Q: What surface of the target does this binder cover?

A: The target is a response regulatory domain-containing protein from Pseudoalteromonadaceae. The binder, an antibody Fv, covers a helix with exposed hydrophobic side chains, the acidic stretch at its end and a neighbouring patch. All structures and binding effects here are inferred by computation, not observed.

Q: These are the sequences, numbered sequentially along each chain.

Target: MANIVYLDDEKCLTDIFELVFEDSAHTIITFNHENDAIKHCQQSPPDIFFVDYRLESMLGDAVAHQLPHGIAVVLVTGDLKIESDFIFSHIINKPFKLDELVNVVEKLGANKHEN

Starting design: VH: EVQLQESGPSLVKPSQTLSLTCSVTGDSVTRRSWSWIRKFPGNKLEYMGYIKKDGKKQYHPSLKSRISITRDTSKNQYYLQLNSVTTEDTATYYCASRQGHVWGAGTTVTVSS VL: DIVLTQSPATLSVTPGDSVSLSCRASQSVFNVLHWYQQKSHESPRLLIKYADQRASGIPSRFSGSGSGTDFTLSINSVETEDFGMYFCQQLMSSVITFGGGTKLEIK

Here is the predicted structure of the unmutated complex.
Amino acid sequence: MANIVYLDDEKCLTDIFELVFEDSAHTIITFNHENDAIKHCQQSPPDIFFVDYRLESMLGDAVAHQLPHGIAVVLVTGDLKIESDFIFSHIINKPFKLDELVNVVEKLGANKHEN
Amino acid sequence: EVQLQESGPSLVKPSQTLSLTCSVTGDSVTRRSWSWIRKFPGNKLEYMGYIKKDGKKQYHPSLKSRISITRDTSKNQYYLQLNSVTTEDTATYYCASRQGHVWGAGTTVTVSS
Amino acid sequence: DIVLTQSPATLSVTPGDSVSLSCRASQSVFNVLHWYQQKSHESPRLLIKYADQRASGIPSRFSGSGSGTDFTLSINSVETEDFGMYFCQQLMSSVITFGGGTKLEIK
């Protein structure tokens, strides 16, 4: 069971993300606006943070830099090449495959529970 | 394992309210999203709506004015109310998980005077 | 609403044949499309989720493919227990819809 946040300004993508994990034991919270996600994640850091690279007001790595340490950050991007100094735990290319989302969550969630 | 069972009347008069119950066993009614789906004569399926884990509802727009989906955590049940029924509401009604992993056996409801 | 158009409406086959059933969406649903089987006097049964993932307990002769607007359910070597109705369902939109169905019947 992991606490997961997904930030993407495209509501259809955040809705699909919620659908994929609806029957799972994971807790899913989605945001469509970067400031709301930052405020939430600073107060209640998730285990895994999925973030879109190109957001309305800033890039996804700029969002990730504002978060507490210890969060596994997954970049979701439509770009062919990413230039960032942030070290992401995983990068998913858009359009994402739903089995890839599930596999990434299970992999990163298992790492959080390992002794 | 999760099991679903519909119950309610098999005959309803036009203009009345159709009320159905889905009894959930093997899972809590608050742990998943639960739906109502109906199959018309002629094998046409309609997804009527669902209730989310947090209690929010989503309804088919054509039914929004007369449908209500609710739940009762203490009884581990969720419900369909469909107001002002007509003969066009004659169908087999199913309860199911939102994504169709589990279905009830279905209950046939005839709307007739 | 996203309209799902299934074809053919009826498919008559002999056991052992391999068949393909089509579902076309009026707009992209990515891969958020499920397939169901419904035999006479039974509840629907989830076969394929998310276009190409077999649900638990579904035989390997069932497979799905496609994305966007064009989807296919394939049954390799149809068995007598496979006859019945097949429906696609999209969950991309908050208004969830089914296709009109394909009846698979014995020739």

How do they meet?

A: The heavy chain engages target Leu19 and Glu22. The light chain covers target Cys12, Leu13, Ile16, Leu19, Val20 and Leu98.

Q: What do heavy-chain R32H and Q99M do?

A: The pair is predicted to be harmless, with no real gain. His32, like the arginine, only grazes the target. In CDR-H3, Met99 rests against target Leu19 and Glu22, but cannot form the glutamine's hydrogen bond to the Leu19 backbone. The starting design remains the current lead.

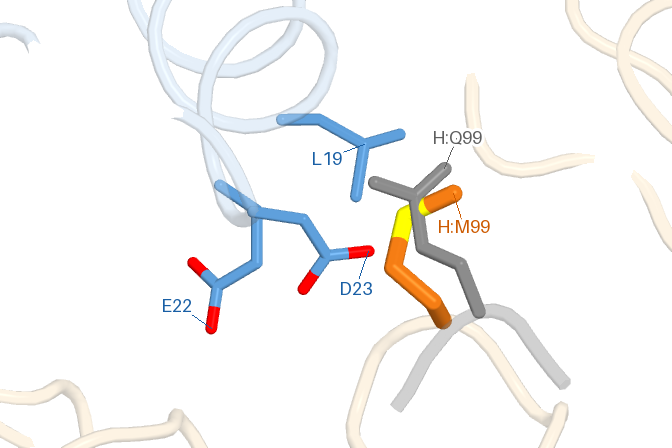
Heavy-chain Q99M is shown near target Leu19, Glu22 and Asp23, with the old side chain gray, the new one orange and target residues blue. Throughout, dashed lines are the polar contacts of just the one model drawn; the text goes by what most predictions agree on, which may be fewer bonds.

Q: And light-chain F30Y with M92L?

A: This variant ranks better and becomes the current lead. In CDR-L1, Tyr30 keeps the ring's contacts with target Leu13 and Ile16 and adds Cys12. In CDR-L3, Leu92 gives up Cys12 but holds Ile16. The hydrophobic patch stays covered, though neither mutation can be credited alone.

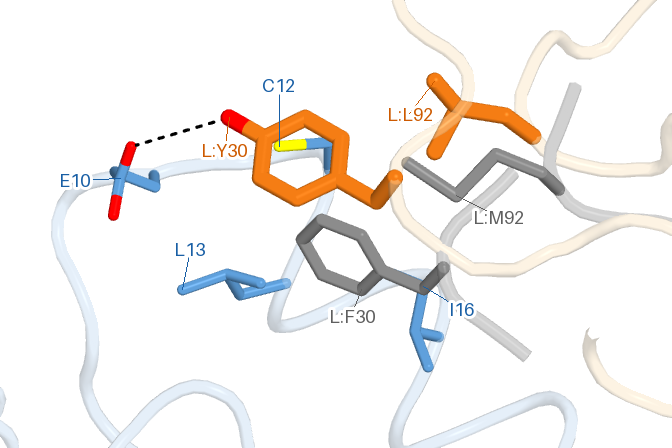
Light-chain F30Y and M92L appear with target Glu10, Cys12, Leu13 and Ile16.

Q: What about light-chain N31Q?

A: It is predicted to be helpful and is carried forward. Asn31 only brushes target Phe96 in the current lead, whereas Gln31 lies against Leu98, probably thanks to its extra methylene. Light-chain Tyr50 also gains a hydrogen bond to the target Leu19 backbone.

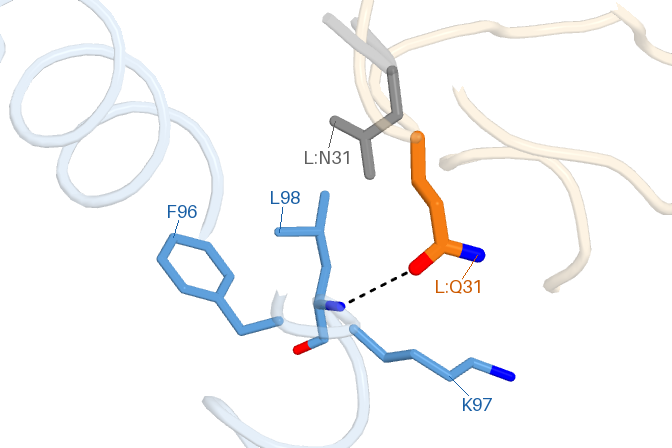
Light-chain N31Q is drawn beside target Phe96, Lys97 and Leu98.

Q: How do heavy-chain K53R and Q99K fare?

A: The variant ranks about level, so the current lead stays. Arg53, in CDR-H2, repeats the lysine's hydrogen bond to the target Glu22 backbone. Lys99 trades a hydrogen bond with Glu22 for one to the Val20 backbone and a salt bridge with Asp23. Light-chain Tyr50 loses its bond to Leu19, perhaps offsetting any gain.

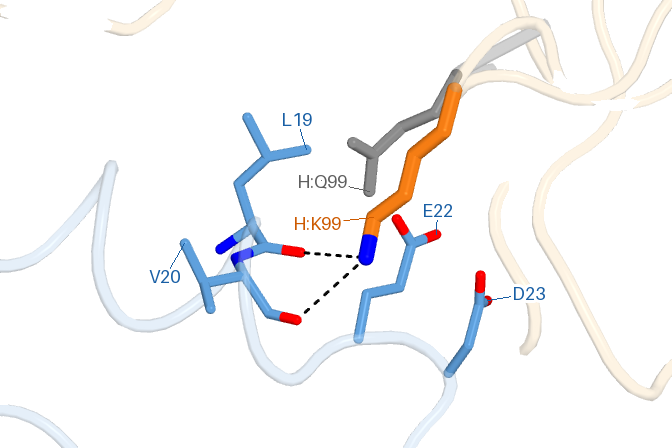
Heavy-chain Q99K is shown with target Leu19, Val20, Glu22 and Asp23.

Q: What happens with heavy-chain Q99N and light-chain L91F?

A: Predicted binding is far worse. The shorter Asn99 hydrogen-bonds to target Asp23 but lets go of Leu19 and Glu22. Phe91 presses on Leu19, which the leucine only skims, yet heavy-chain Arg98 and Lys53 lose their bonds to Glu22. Either mutation could be shifting the fit.

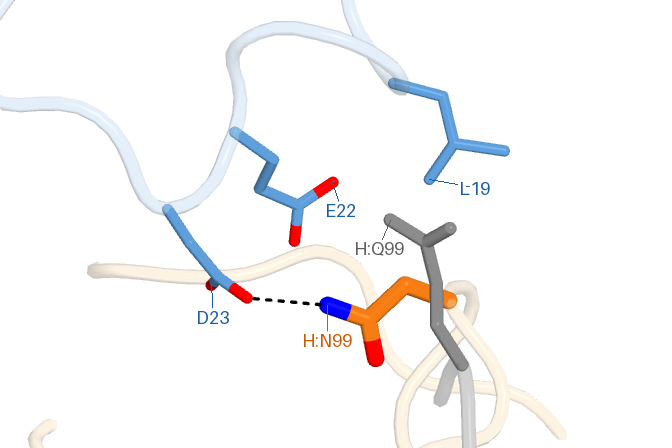
Heavy-chain Q99N sits alongside target Leu19, Glu22 and Asp23.

Q: And heavy-chain Q99K with light-chain Q53I?

A: That combination ranks worse. Lys99 again reaches the target Leu19 and Val20 backbones and Asp23, and light-chain Tyr50 again loses its hydrogen bond. In CDR-L2, Gln53 lightly touches target Leu98 and Asp99, and Ile53 only Asp99. A greasy side chain may suit that acidic edge poorly, but it is not tested alone.

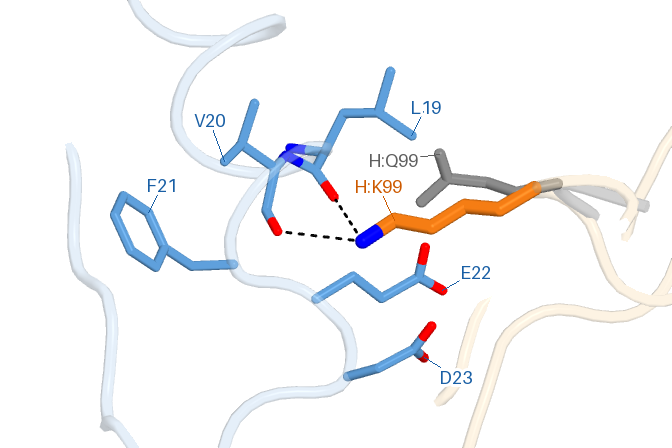
Heavy-chain Q99K appears with target Leu19, Val20, Phe21, Glu22 and Asp23.

Q: What of heavy-chain R98L with light-chain V32M and Y50I?

A: Together they are predicted to be severely damaging, and the complex cannot be modelled reliably. In the current lead, Arg98 forms a salt bridge with target Glu22, Val32 meets Ile16, and Tyr50 covers Val20 and Leu98. Removing the charge and the ring are both plausible causes, but the blame cannot be divided.

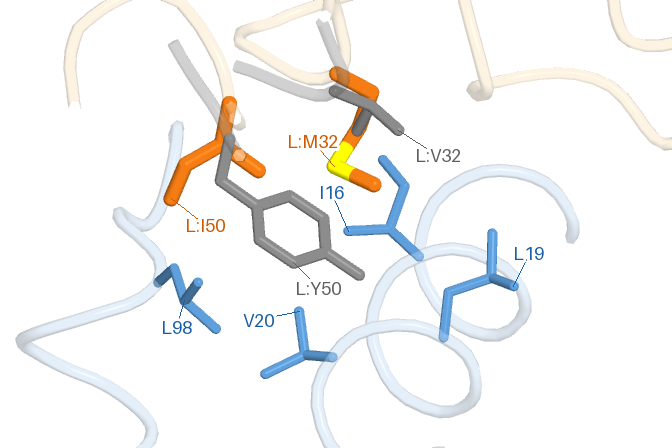
Light-chain V32M and Y50I are drawn with target Ile16, Leu19, Val20 and Leu98.

Q: How about light-chain L91F and L92F?

A: This variant is predicted to bind worse. Phe91 makes fuller contact with target Leu19, and Phe92 adds Cys12 to Ile16, but light-chain Tyr30 loses Ile16. The new rings may crowd their neighbour.

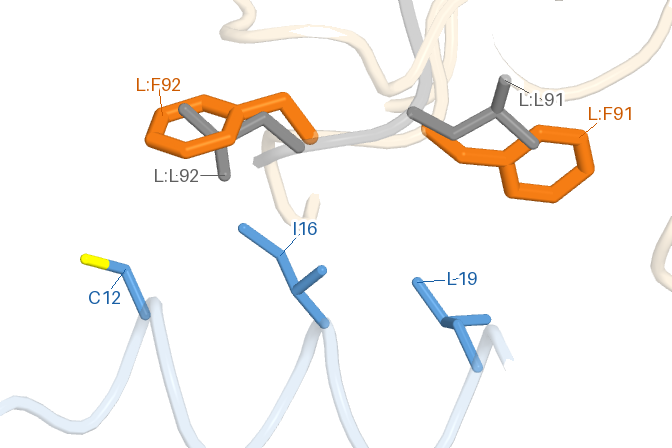
Light-chain L91F and L92F are shown against target Cys12, Ile16 and Leu19.

Q: What comes of heavy-chain S33G and Q99K with light-chain A55M?

A: The set is predicted to be advantageous and becomes the current lead. Gly33, in CDR-H1, gives up the serine's hydrogen bond to target Glu22. Lys99 also drops a bond to Glu22, but binds the backbone of both Leu19 and Val20. Neither Ala55 nor Met55 has lasting target contact. These contacts do not explain the gain, and Q99K brought none in its earlier pairings.

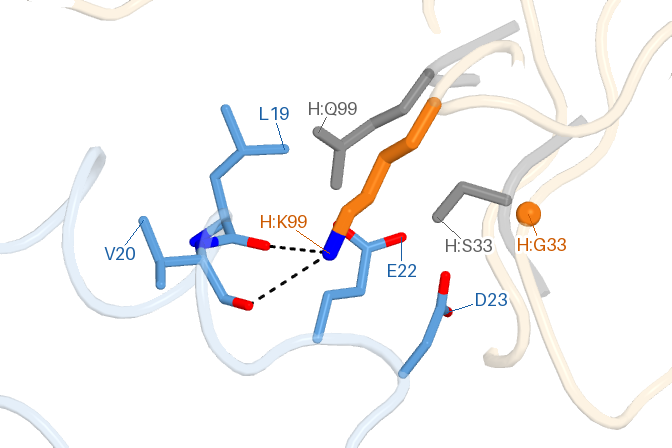
Heavy-chain Q99K and S33G appear near target Leu19, Val20, Glu22 and Asp23.

Q: And heavy-chain K99F with light-chain Y30W and L91K?

A: They rank far worse, and no trustworthy binding arrangement emerges. Phenylalanine cannot make the lysine's hydrogen bonds to the target backbone, tryptophan adds bulk where Tyr30 meets Cys12, Leu13 and Ile16, and Lys91 would put a charge near hydrophobic Leu19. Any of these could contribute.

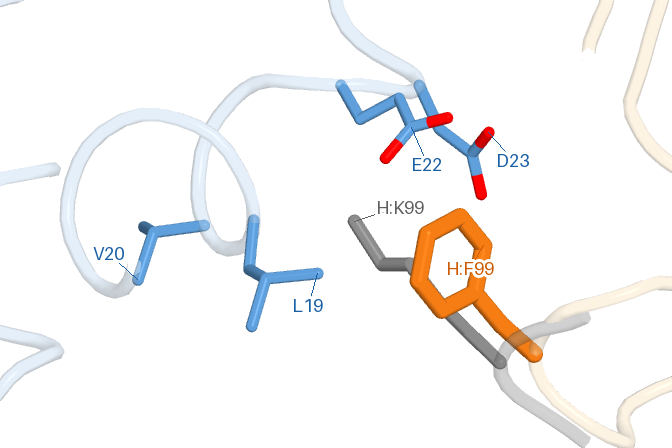
Heavy-chain K99F is drawn with target Leu19, Val20, Glu22 and Asp23.

Q: What do light-chain Y30T and Q53N do?

A: The predicted harm is large. Both shorter side chains lose steady touch with the target, so Tyr30's contacts with Cys12, Leu13 and Ile16 disappear. Light-chain Gln31 also leaves target Leu98, and Tyr50 leaves Val20, suggesting that the light chain's hold loosens broadly.

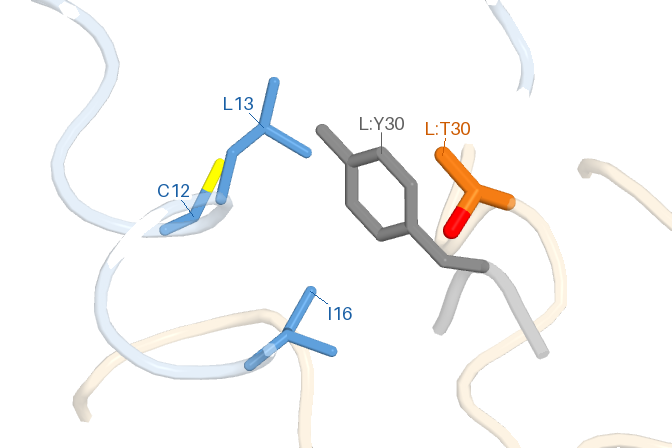
Light-chain Y30T is shown near target Cys12, Leu13 and Ile16.

Q: What about heavy-chain R98K and light-chain L92G?

A: This pair ranks worse. Lys98 preserves the salt bridge with target Glu22, while Gly92 has no side chain to cover Ile16. That gap is the more visible cost, although heavy-chain Arg32 also loses its salt bridge with target Asp23 as Lys99 gains one.

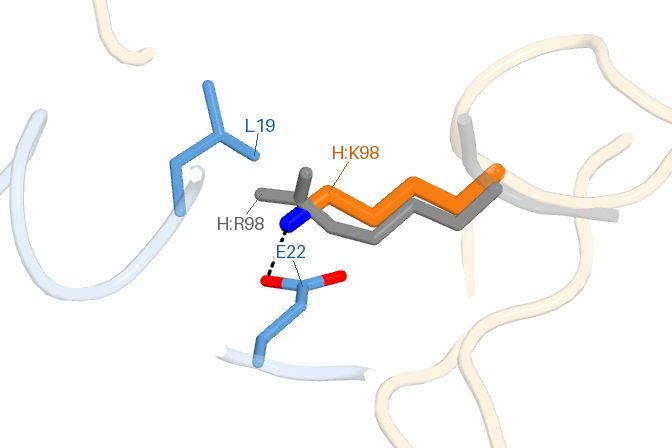
Heavy-chain R98K appears beside target Leu19 and Glu22.

Q: And light-chain L91A?

A: It is predicted to be very damaging. Leucine and alanine both only skim target Leu19, so direct contact explains little. Across the interface, heavy-chain Arg32 loses its salt bridge with target Asp23, and Lys53 its bond to the Glu22 backbone. Leu91 may help hold the binding loops in position.

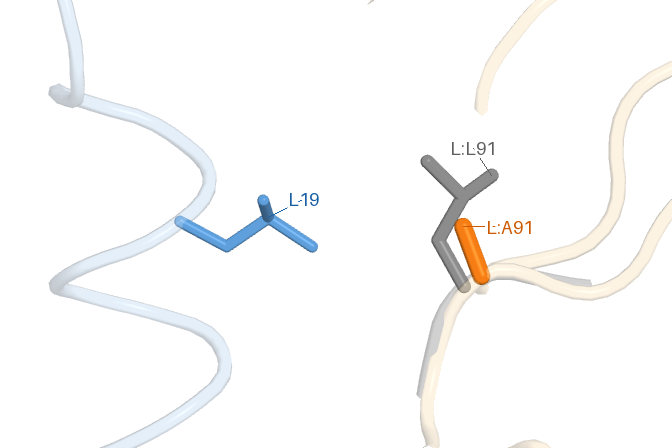
Light-chain L91A is drawn next to target Leu19.

Q: How do heavy-chain R31H and light-chain L92W compare with the current lead?

A: They are predicted to bind worse. His31, like the arginine, stays on the fringe near target Asp23. Trp92 spreads over target Cys12, Leu13 and Ile16, but light-chain Tyr30 loses Leu13 and Ile16. The large ring seems to take over surface that was already covered.

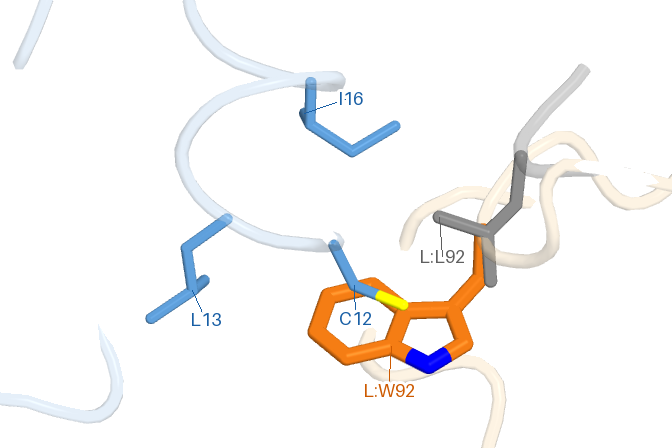
Light-chain L92W is shown with target Cys12, Leu13 and Ile16.

Q: What about heavy-chain G33A with light-chain Q53I and L92F?

A: The result is a worse ranking. Ala33 touches target Glu22 as lightly as glycine does, Ile53 settles against acidic Asp99, and Phe92 adds Cys12. Heavy-chain Arg98 no longer lies closely against Glu22. Both light-chain mutations appeared in earlier variants that ranked worse, but neither is isolated.

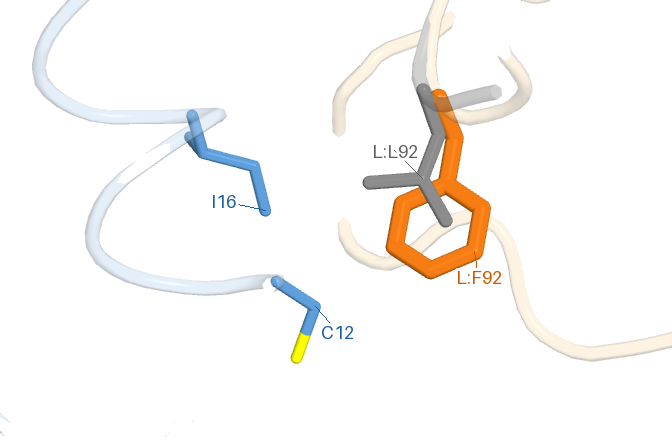
Light-chain L92F sits beside target Cys12 and Ile16.

Q: And heavy-chain R32P with light-chain Y30F?

A: These are predicted to be harmful. Pro32 cannot keep the arginine's salt bridge with target Asp23, although heavy-chain Lys99 picks one up. Phe30, lacking the hydroxyl, holds target Leu13 and Ile16 but loses Cys12. Either loss may matter.

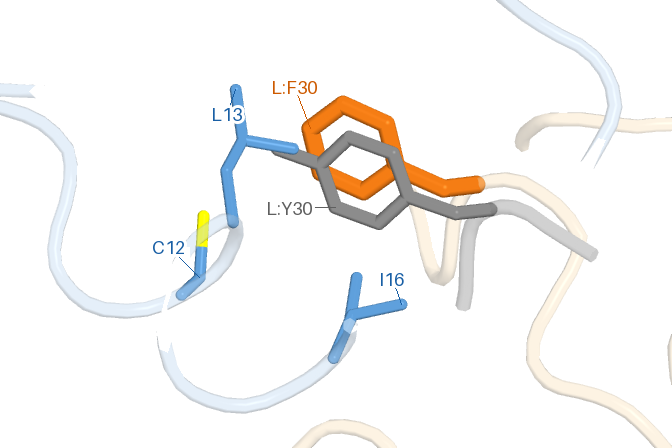
Light-chain Y30F appears with target Cys12, Leu13 and Ile16.

Q: What happens with heavy-chain K53R and light-chain Y30R?

A: The variant is predicted to bind better and becomes the current lead. Arg53 extends the lysine's hydrogen bonding from the target Glu22 backbone to those of Ser24 and His26. Arg30 gives up target Leu13 and Ile16, keeps Cys12 and forms a salt bridge with Glu10. Heavy-chain Arg98 gains one with Glu18. Positive charge plausibly suits these acidic borders, though the credit cannot be split.

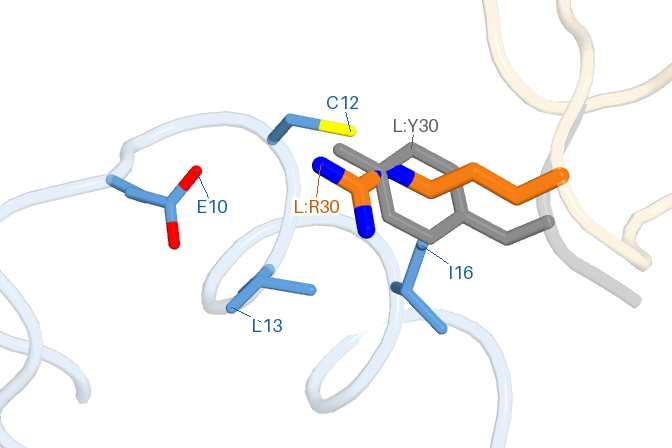
Light-chain Y30R is drawn with target Glu10, Cys12, Leu13 and Ile16.

Q: Which design is best overall?

A: That last variant, which ranks far better than the start and has a confidently predicted interface. It carries heavy-chain S33G, K53R and Q99K, and light-chain F30R, N31Q, A55M and M92L.

Final design: VH: EVQLQESGPSLVKPSQTLSLTCSVTGDSVTRRGWSWIRKFPGNKLEYMGYIKRDGKKQYHPSLKSRISITRDTSKNQYYLQLNSVTTEDTATYYCASRKGHVWGAGTTVTVSS VL: DIVLTQSPATLSVTPGDSVSLSCRASQSVRQVLHWYQQKSHESPRLLIKYADQRMSGIPSRFSGSGSGTDFTLSINSVETEDFGMYFCQQLLSSVITFGGGTKLEIK

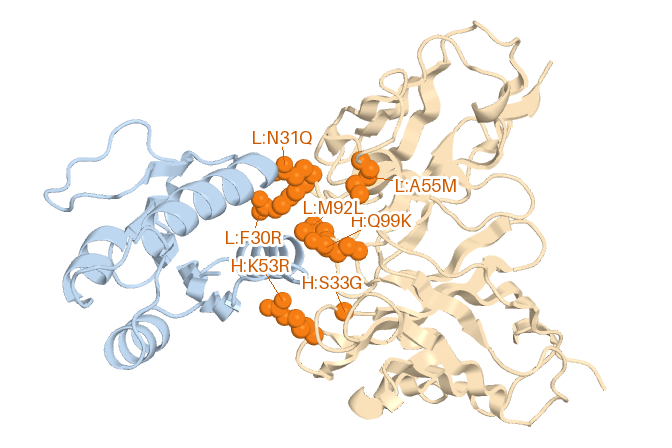
The whole final complex shows the target in pale blue, the binder in pale orange and side chains that differ from the start as orange spheres.

Q: What does this target want from a binder?

A: The predictions favor a covered hydrophobic centre bordered by positive charge. On the heavy chain, Arg98 pairs with target Glu18 and Glu22, and Arg32 and Lys99 with Asp23. Lys99 and Arg53 also supply long hydrogen-bond donors for the target backbone around the helix end.

On the light chain, Val32 and Leu92 cover target Ile16, Leu91 sits by Leu19, Tyr50 covers Val20 and Leu98, and Gln31 reaches Leu98. Position 30 does best with a side chain that reaches Cys12, either tyrosine or an arginine that also meets Glu10.

The clearest thing to avoid is shrinking light-chain Leu91 to alanine. Combined mutations also argue, less directly, against aromatic rings at light-chain 91 and 92, very small residues at 30 and 92, isoleucine at 53, and removing the heavy-chain Arg98 charge or light-chain Tyr50 ring.